# Fitting a nanobody to a nucleoside phosphorylase

A surface that mixes charged, polar and aromatic groups poses a chemical problem: a binder must cover the nonpolar parts while replacing the hydrogen bonds that buried polar groups would otherwise make with water. Here that surface belongs to the strands and loops of a Rhodocyclales pyrimidine/purine nucleoside phosphorylase, and the binder is a nanobody. All structures and outcomes are computed predictions, not assay results.

Target sequence: MTEKTLIEGVSVAKEANVYFGGKCVSHNLTLADGTRKSVGVVLPATLTFTTASPEVMEIVAGACSVRMGGDAEWRSFEAGQTFKVAGSSSFDIQVVGSPMHYVCHFG

Starting nanobody: QVQLQESGGGLVQAGGSLRLSCAVSGIDFSILNMYWYRQAPGKQRELVAIILKGGDTKYADSAKGRFTISRDNTKNTVYLQMDNLKPEDTAVYYCNAEEGRDAYWGQGTQVTVSS

Modelled complex:
Amino acid sequence: MTEKTLIEGVSVAKEANVYFGGKCVSHNLTLADGTRKSVGVVLPATLTFTTASPEVMEIVAGACSVRMGGDAEWRSFEAGQTFKVAGSSSFDIQVVGSPMHYVCHFG
Amino acid sequence: QVQLQESGGGLVQAGGSLRLSCAVSGIDFSILNMYWYRQAPGKQRELVAIILKGGDTKYADSAKGRFTISRDNTKNTVYLQMDNLKPEDTAVYYCNAEEGRDAYWGQGTQVTVSS
């Protein structure tokens, strides 16, 4: 059986998204069926993201802690886990030690 | 806050044309990648056309040769010119704006193509 560590058959935007002085960098992808995703890295930092549309964040490597807007408590995630964020919302993300790698699924 | 407003939909006979517009406010339009999608009843939403902030375009196979996406940064508006319309083009058409990791959707405009 083949491990699913690859996203195949995509168009990749050559210009990266660079946030927080380089602490988060990602590239947008468009799949053949028009589905959009991004792949990215968060370096050790504590960052606040806002969302327009709902997102599903898939952790591919490394780990992070996440606190949704309005919540008091952090939740931990590691490779193989996902978390969802509502549209028109925010979340804090904390990465410690090693970079965290992710896939963002839109909509 | 970011708002996308589609217009220009309606009822048209097969072979006819329509021009859809999507006006964008609340964000710098010049940095957005703009998309048109459509969704027919009982079907999955599908990509129709893309126009990137740099002007590059891409079309779904179903749209090539008949539809043209364009943008006017002075009016903060993206357009979809649809020519030689067919009944299978009947759907709700949605515009979508992409800025980095953020995406914004309009509410859609109905296009109905009668035979």

Numbering is sequential along each chain, without an antibody scheme. Of the binder's three variable loops, CDR1 initially meets target Arg36, CDR2 reaches target Ser11 and Glu15, and CDR3 makes most of the contacts, with support from the framework. Each trial alters the running best, which begins as this design.

## Trial 1

The predicted effect of p.Tyr35Ile in CDR1 and p.Lys58Arg in CDR2 is weaker binding. Binder Tyr35 originally rests against target Arg36, and binder Lys58 hydrogen-bonds to target Ser11. The variant cannot be placed reliably, so its contacts offer no explanation.

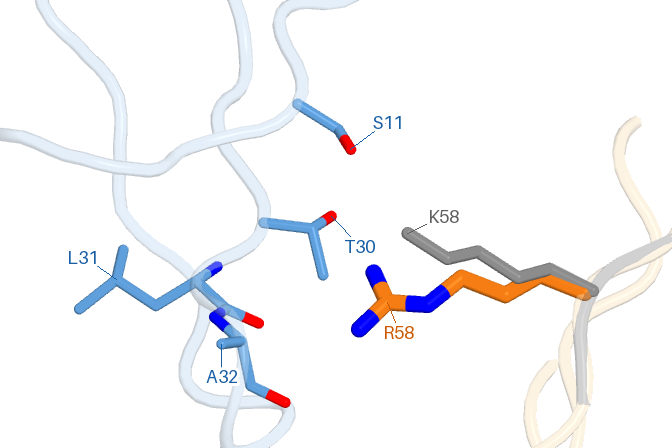
The p.Lys58Arg change, overlaid on the earlier pose near target Ser11 and Thr30, with the old side chain gray, the new one orange and target residues blue. These views use one predicted model apiece and draw its polar contacts as dashes; the description keeps to bonds found in a majority of the models.

## Trial 2

The p.Asn96Leu variant, set against the running best, is a stronger binder in the model. This CDR3 position trades a hydrogen bond to target Arg36 for packing against it, plausibly using arginine's hydrocarbon stem. Binder Tyr37 also loses its bond to that arginine, while binder Arg101 gains contact with target Phe106. The change is kept.

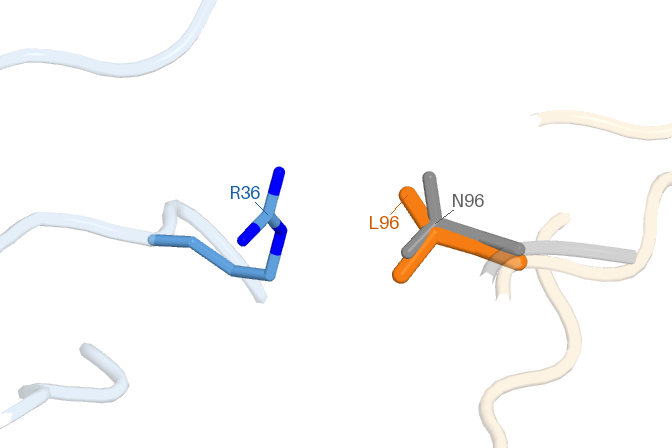
The p.Asn96Leu change beside target Arg36.

## Trial 3

Together, p.Leu96Phe and p.Arg101Pro in CDR3 are expected to weaken the complex greatly. Binder Arg101 normally lies against target Tyr19, Phe49 and Phe106, hydrogen-bonds to target Tyr19 and Thr50, and forms a salt bridge with target Glu55. Proline lacks that reach and charge, though phenylalanine could also crowd position 96. No dependable pose emerges.

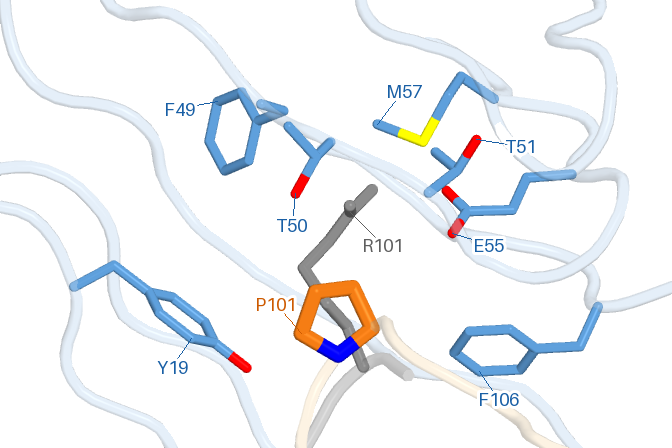
The p.Arg101Pro change among target Tyr19, Phe49, Glu55 and Phe106.

## Trial 4

What p.Tyr35His does is reduce predicted binding. Tyrosine sits against target Arg36, whereas histidine only grazes it. Because this change stands alone, it suggests that the larger ring supplies useful packing.

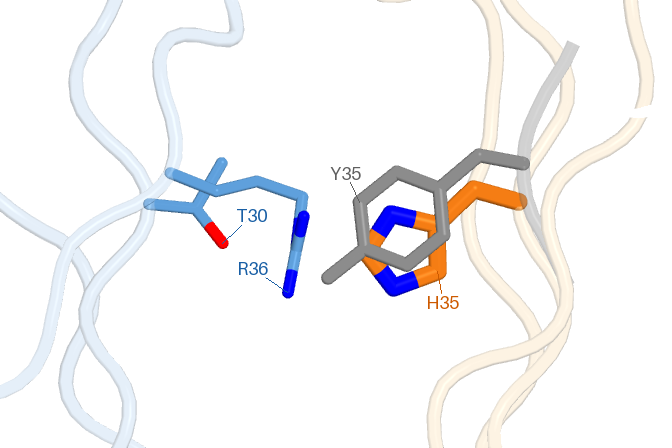
The p.Tyr35His change near target Thr30 and Arg36.

## Trial 5

In CDR3, p.Glu98Asp and p.Arg101Thr render the binder far less potent in modelled binding. The original residues form salt bridges with target Arg36 and Glu55, respectively. Aspartate may be too short, and threonine has no charge, but the variant's placement is too uncertain to confirm either explanation.

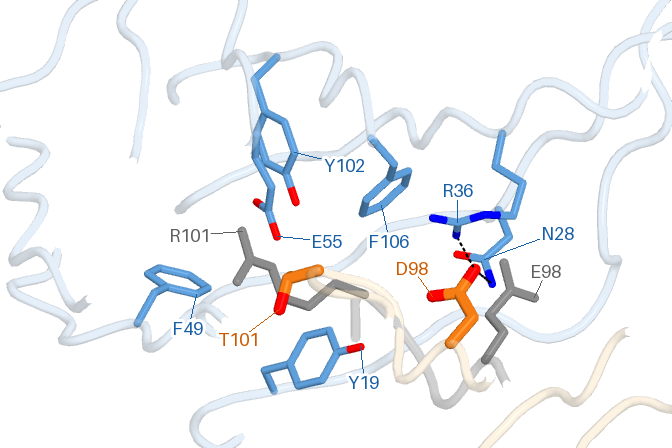
The p.Glu98Asp and p.Arg101Thr changes near target Tyr19, Asn28, Arg36 and Glu55.

## Trial 6

The computed effect of p.Leu52Tyr in CDR2 and p.Ala103Leu in CDR3 is weaker binding. Binder position 52 makes no lasting contact either way. Binder Leu103 keeps the backbone bond to target Ser53 and reaches target Arg36 and Phe106, but these lose their packing with binder Leu96 and Arg101, respectively. New contacts may simply displace old ones.

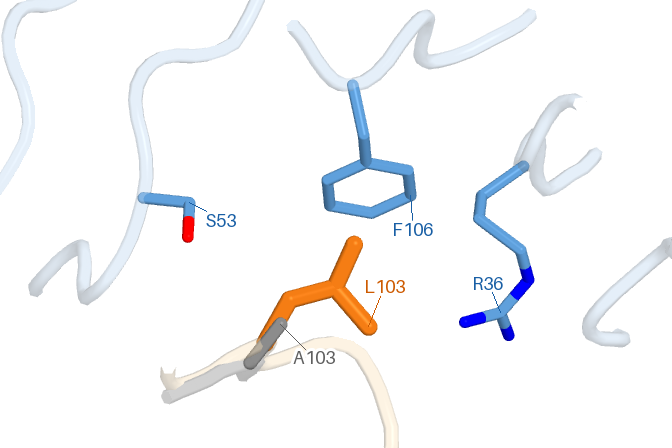
The p.Ala103Leu change near target Arg36, Ser53 and Phe106.

## Trial 7

The variant with p.Lys53Arg in CDR2 and p.Gly100Thr in CDR3 is predicted to bind more weakly than the running best. Binder position 53 retains its salt bridge with target Glu15. Threonine adds packing against target Asn17 and Tyr19, and binder Asp102 gains a bond to the backbone of target Ala52. However, binder Arg101 loses its backbone bond to target Tyr19, suggesting a costly shift in the loop.

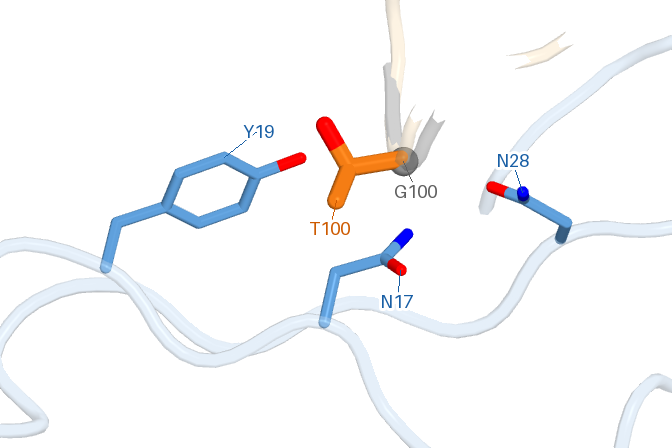
The p.Gly100Thr change near target Asn17, Tyr19 and Asn28.

## Trial 8

Note that p.Gly54Tyr in CDR2 and p.Asp102Phe in CDR3 are expected to strengthen the complex. Where glycine makes no steady contact, tyrosine touches and hydrogen-bonds to target Glu15. Phenylalanine covers target Thr51 and Ala52, replacing an aspartate that only skims the surface. Either could account for the gain, and both are carried forward.

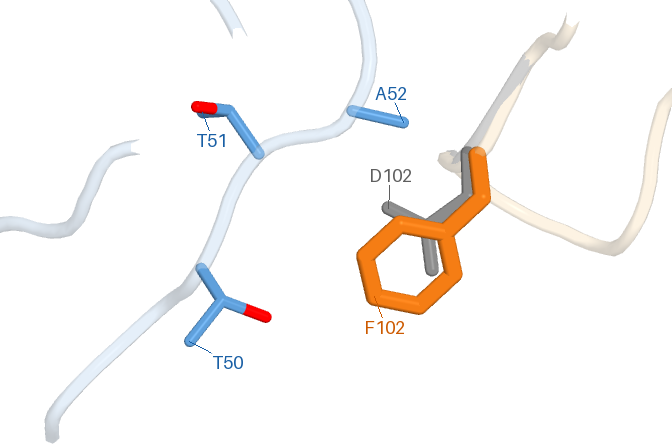
The p.Asp102Phe change beside target Thr50, Thr51 and Ala52.

## Trial 9

What p.Gly100Thr does alone is sharply reduce computed binding. Glycine bonds through its backbone to target Asn28, and the variant has no trustworthy pose. This close approach probably depends on glycine's small size or backbone freedom.

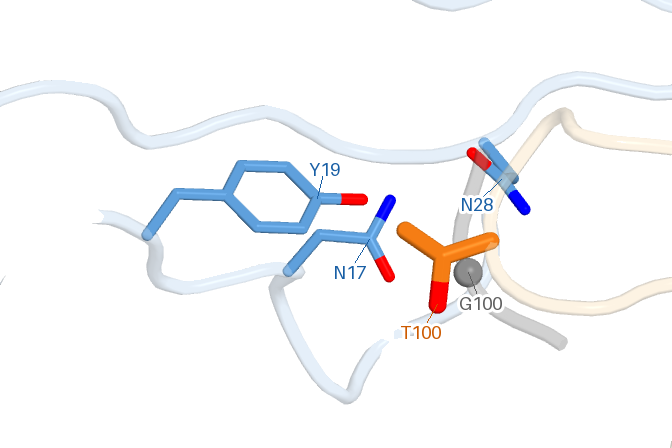
The p.Gly100Thr change, overlaid on the earlier pose near target Asn17, Tyr19 and Asn28.

## Trial 10

In CDR3, p.Phe102Asp and p.Tyr104Asn render the binder less potent in predicted binding. The two rings cover target Thr51 and Ala52 between them, while their small polar replacements scarcely reach the target. This patch appears to favor larger, less polar partners.

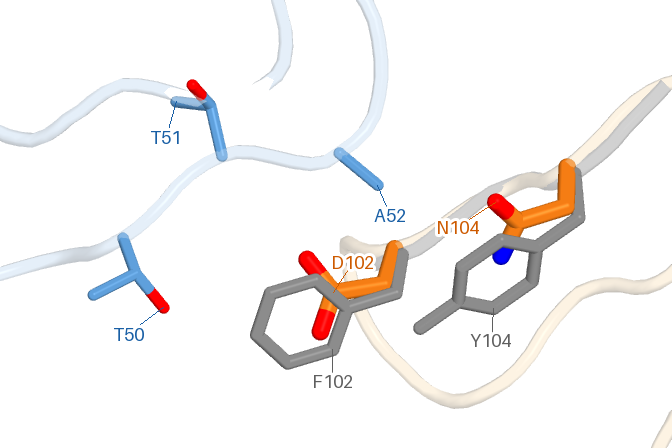
The p.Phe102Asp and p.Tyr104Asn changes beside target Thr50, Thr51 and Ala52.

## Trial 11

The expected effect of p.Glu99Arg and p.Ala103Leu in CDR3 is stronger binding. Binder position 103 gives up its backbone bond to target Ser53 and settles against target Arg36 and Phe106, this time displacing no other packing. Binder Tyr35 and Glu98 gain hydrogen bonds to target Arg36 and Asn28, respectively. Binder position 99 has no steady partner before or after, although its charge reversal could matter. Both changes join the running best.

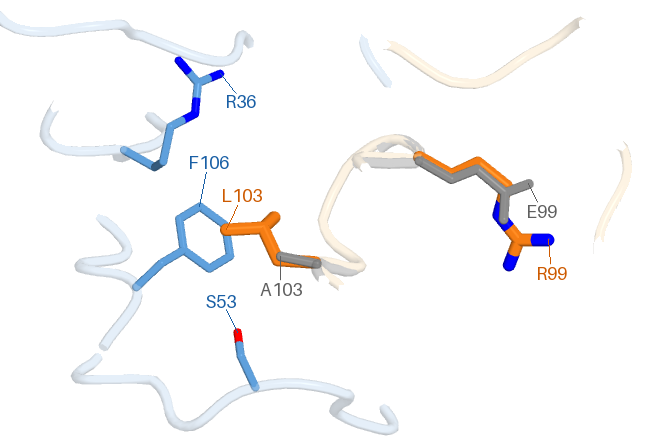
The p.Glu99Arg and p.Ala103Leu changes, with target Arg36, Ser53 and Phe106.

## Trial 12

The variant with p.Tyr35Trp and p.Lys58Gln, set against the running best, is a much weaker binder in the model. Tryptophan contacts target Thr30 and Arg36 but lacks tyrosine's hydrogen bond, and glutamine drops the bond to target Ser11. Binder Leu96 also leaves target Arg36. These losses apparently outweigh the added packing, including that of binder Phe102 against target Thr50.

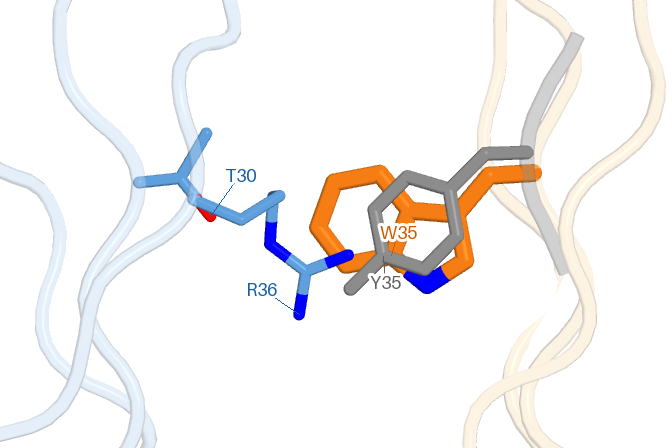
The p.Tyr35Trp change near target Thr30 and Arg36.

## Trial 13

Together, p.Leu96Val and p.Leu103His are expected to weaken the complex greatly. Both leucines lie against target Arg36. The shorter valine loses steady contact, and histidine retains only target Phe106, so uncovering the arginine is a plausible cause.

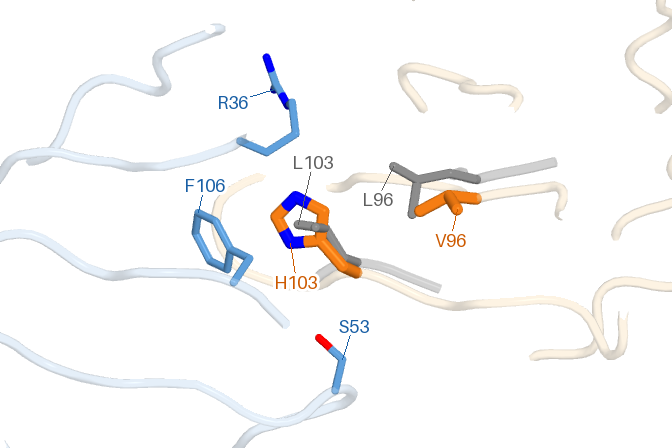
The p.Leu96Val and p.Leu103His changes near target Arg36, Ser53 and Phe106.

## Trial 14

What p.Tyr54Thr and p.Tyr104Gln do is reduce modelled binding. Threonine loses the hydrogen bond to target Glu15, and glutamine merely brushes target Ala52, where the ring had rested. Binder Leu103 regains the backbone bond to target Ser53, apparently too little to compensate.

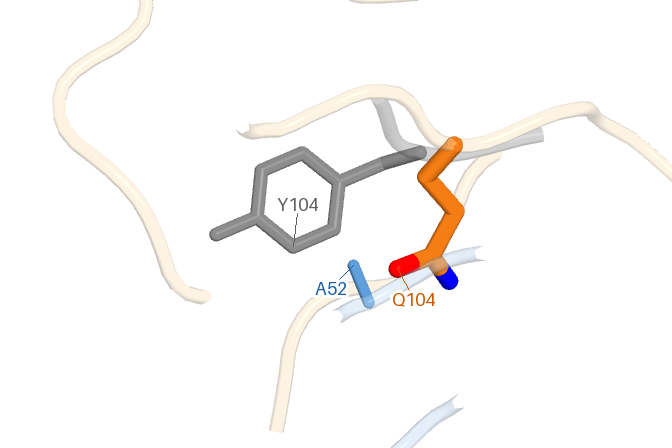
The p.Tyr104Gln change beside target Ala52.

## Trial 15

The changes p.Leu96Thr and p.Arg101Val render the binder far less potent in computed binding. No reliable pose results. Threonine offers target Arg36 less nonpolar surface, and valine presumably can neither span the target's aromatic rings nor pair with its Glu55.

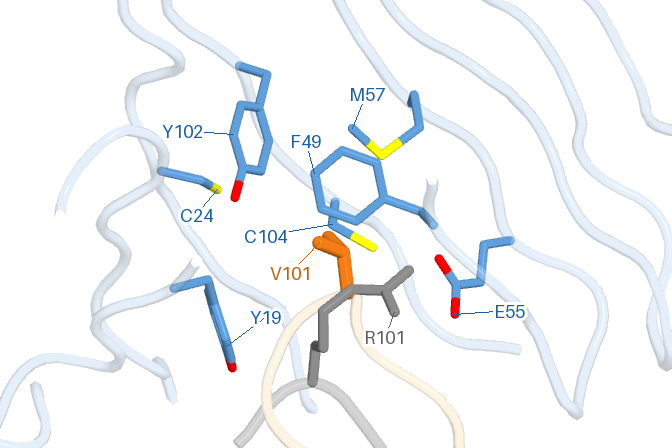
The p.Arg101Val change near target Tyr19, Phe49 and Glu55.

## Trial 16

The predicted effect of p.Tyr54Leu and p.Gly100Asp is much weaker binding. Leucine's side chain cannot hydrogen-bond to target Glu15, and aspartate adds bulk and charge where glycine approaches target Asn28. Either may contribute, but the bound arrangement is uncertain.

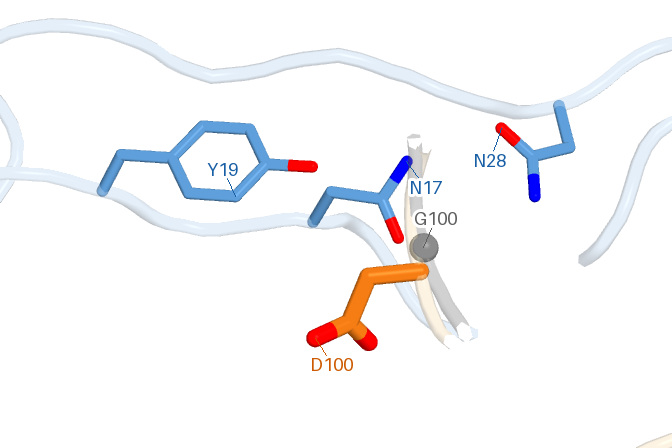
The p.Gly100Asp change near target Asn17, Tyr19 and Asn28.

## Trial 17

The variant with p.Gly100Leu and p.Tyr104Gln is predicted to bind far more weakly than the running best. It has no convincing pose. Because the same glutamine allows one in trial 14, crowding by leucine near target Asn28 seems a likelier cause than lost packing at target Ala52.

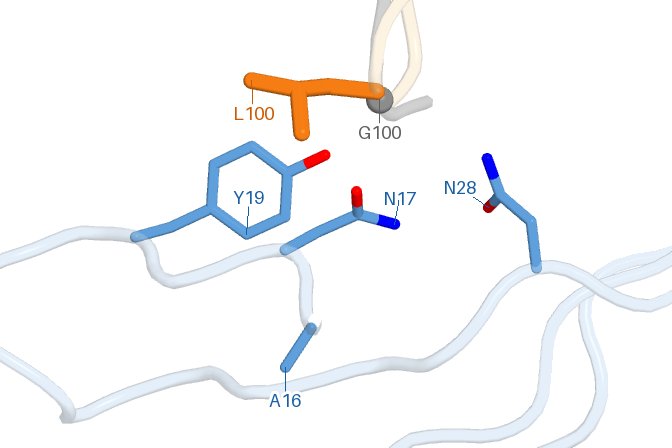
The p.Gly100Leu change near target Ala16, Asn17, Tyr19 and Asn28.

## Trial 18

Note that p.Tyr35Arg and p.Arg101Leu are expected to weaken the complex severely. The first replaces a ring beside target Arg36 with a like charge, and the second removes the partner of target Glu55. Poor charge matching is plausible, though the variant cannot be positioned with confidence.

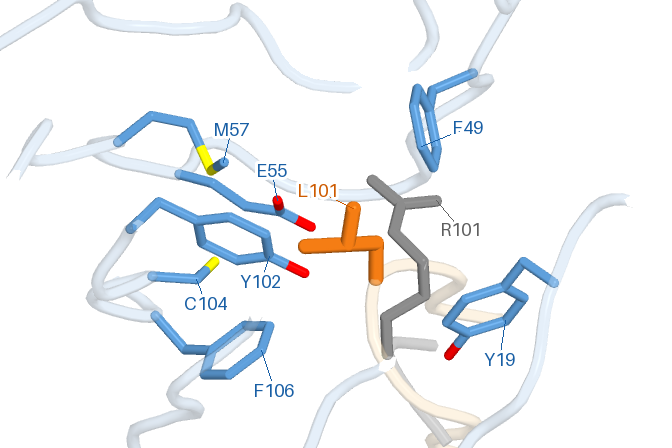
The p.Arg101Leu change among target Tyr19, Phe49, Glu55 and Phe106.

## Trial 19

What p.Leu96Asn and p.Phe102Leu do is boost predicted binding. Binder Asn96 exchanges packing for a hydrogen bond to target Arg36, and binder Tyr37 recovers its own. Binder Leu102 covers target Thr51 and Ala52, where phenylalanine by now covers only the latter, and binder Leu103 bonds through its backbone to target Ser53. Since trial 2 favors leucine at position 96, either that preference depends on its neighbors or the change at 102 outweighs it. Both changes are kept.

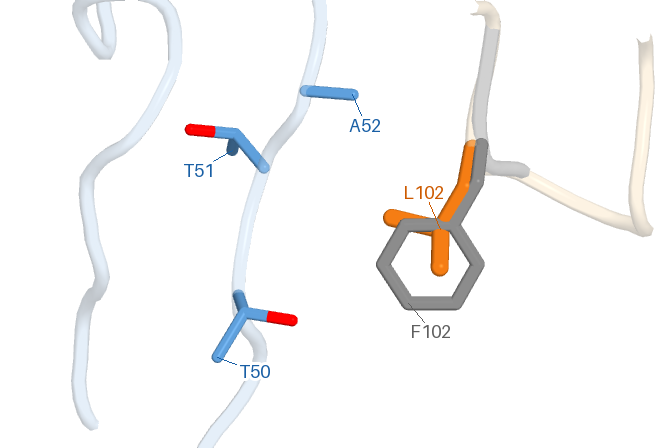
The p.Phe102Leu change beside target Thr50, Thr51 and Ala52.

## What the target asks of a binder

The overall best comes from trial 19 and carries p.Gly54Tyr, p.Glu99Arg, p.Asp102Leu and p.Ala103Leu. It is predicted to bind far better than the starting design, with a confidently modelled interface.

Final nanobody: QVQLQESGGGLVQAGGSLRLSCAVSGIDFSILNMYWYRQAPGKQRELVAIILKYGDTKYADSAKGRFTISRDNTKNTVYLQMDNLKPEDTAVYYCNAERGRLLYWGQGTQVTVSS

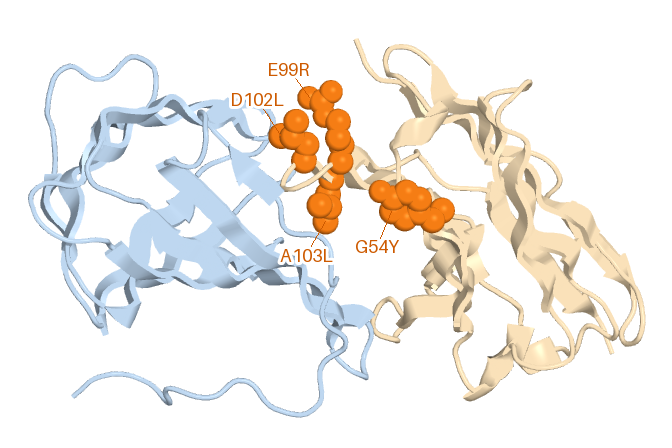
The final complex, with the target pale blue, the binder pale orange and side chains that differ from the start as orange spheres.

The predictions favor a CDR3 built around binder Arg101, which combines packing among the target's aromatic rings with a salt bridge to target Glu55, and binder Gly100, which lets the backbone approach target Asn28. Every variant replacing either fares worse, although only the glycine is tested alone.

Around target Arg36, they favor both packing and polar bonds, supplied by binder Tyr35, Tyr37, Glu98 and Leu103, with asparagine or leucine at 96 according to context. Target Thr51 and Ala52 suit sizeable, largely nonpolar partners, such as binder Leu102 and Tyr104. In CDR2, the favored design pairs Lys53 and Tyr54 with target Glu15 and Lys58 with target Ser11, while its framework Tyr37 and Leu47 cover target Gly34.

Most changes come in pairs, so individual preferences remain tentative. On balance, the predictions argue against adding a side chain at binder position 100, removing the arginine at 101, replacing the tyrosine at 35, or placing smaller polar residues at 102 and 104.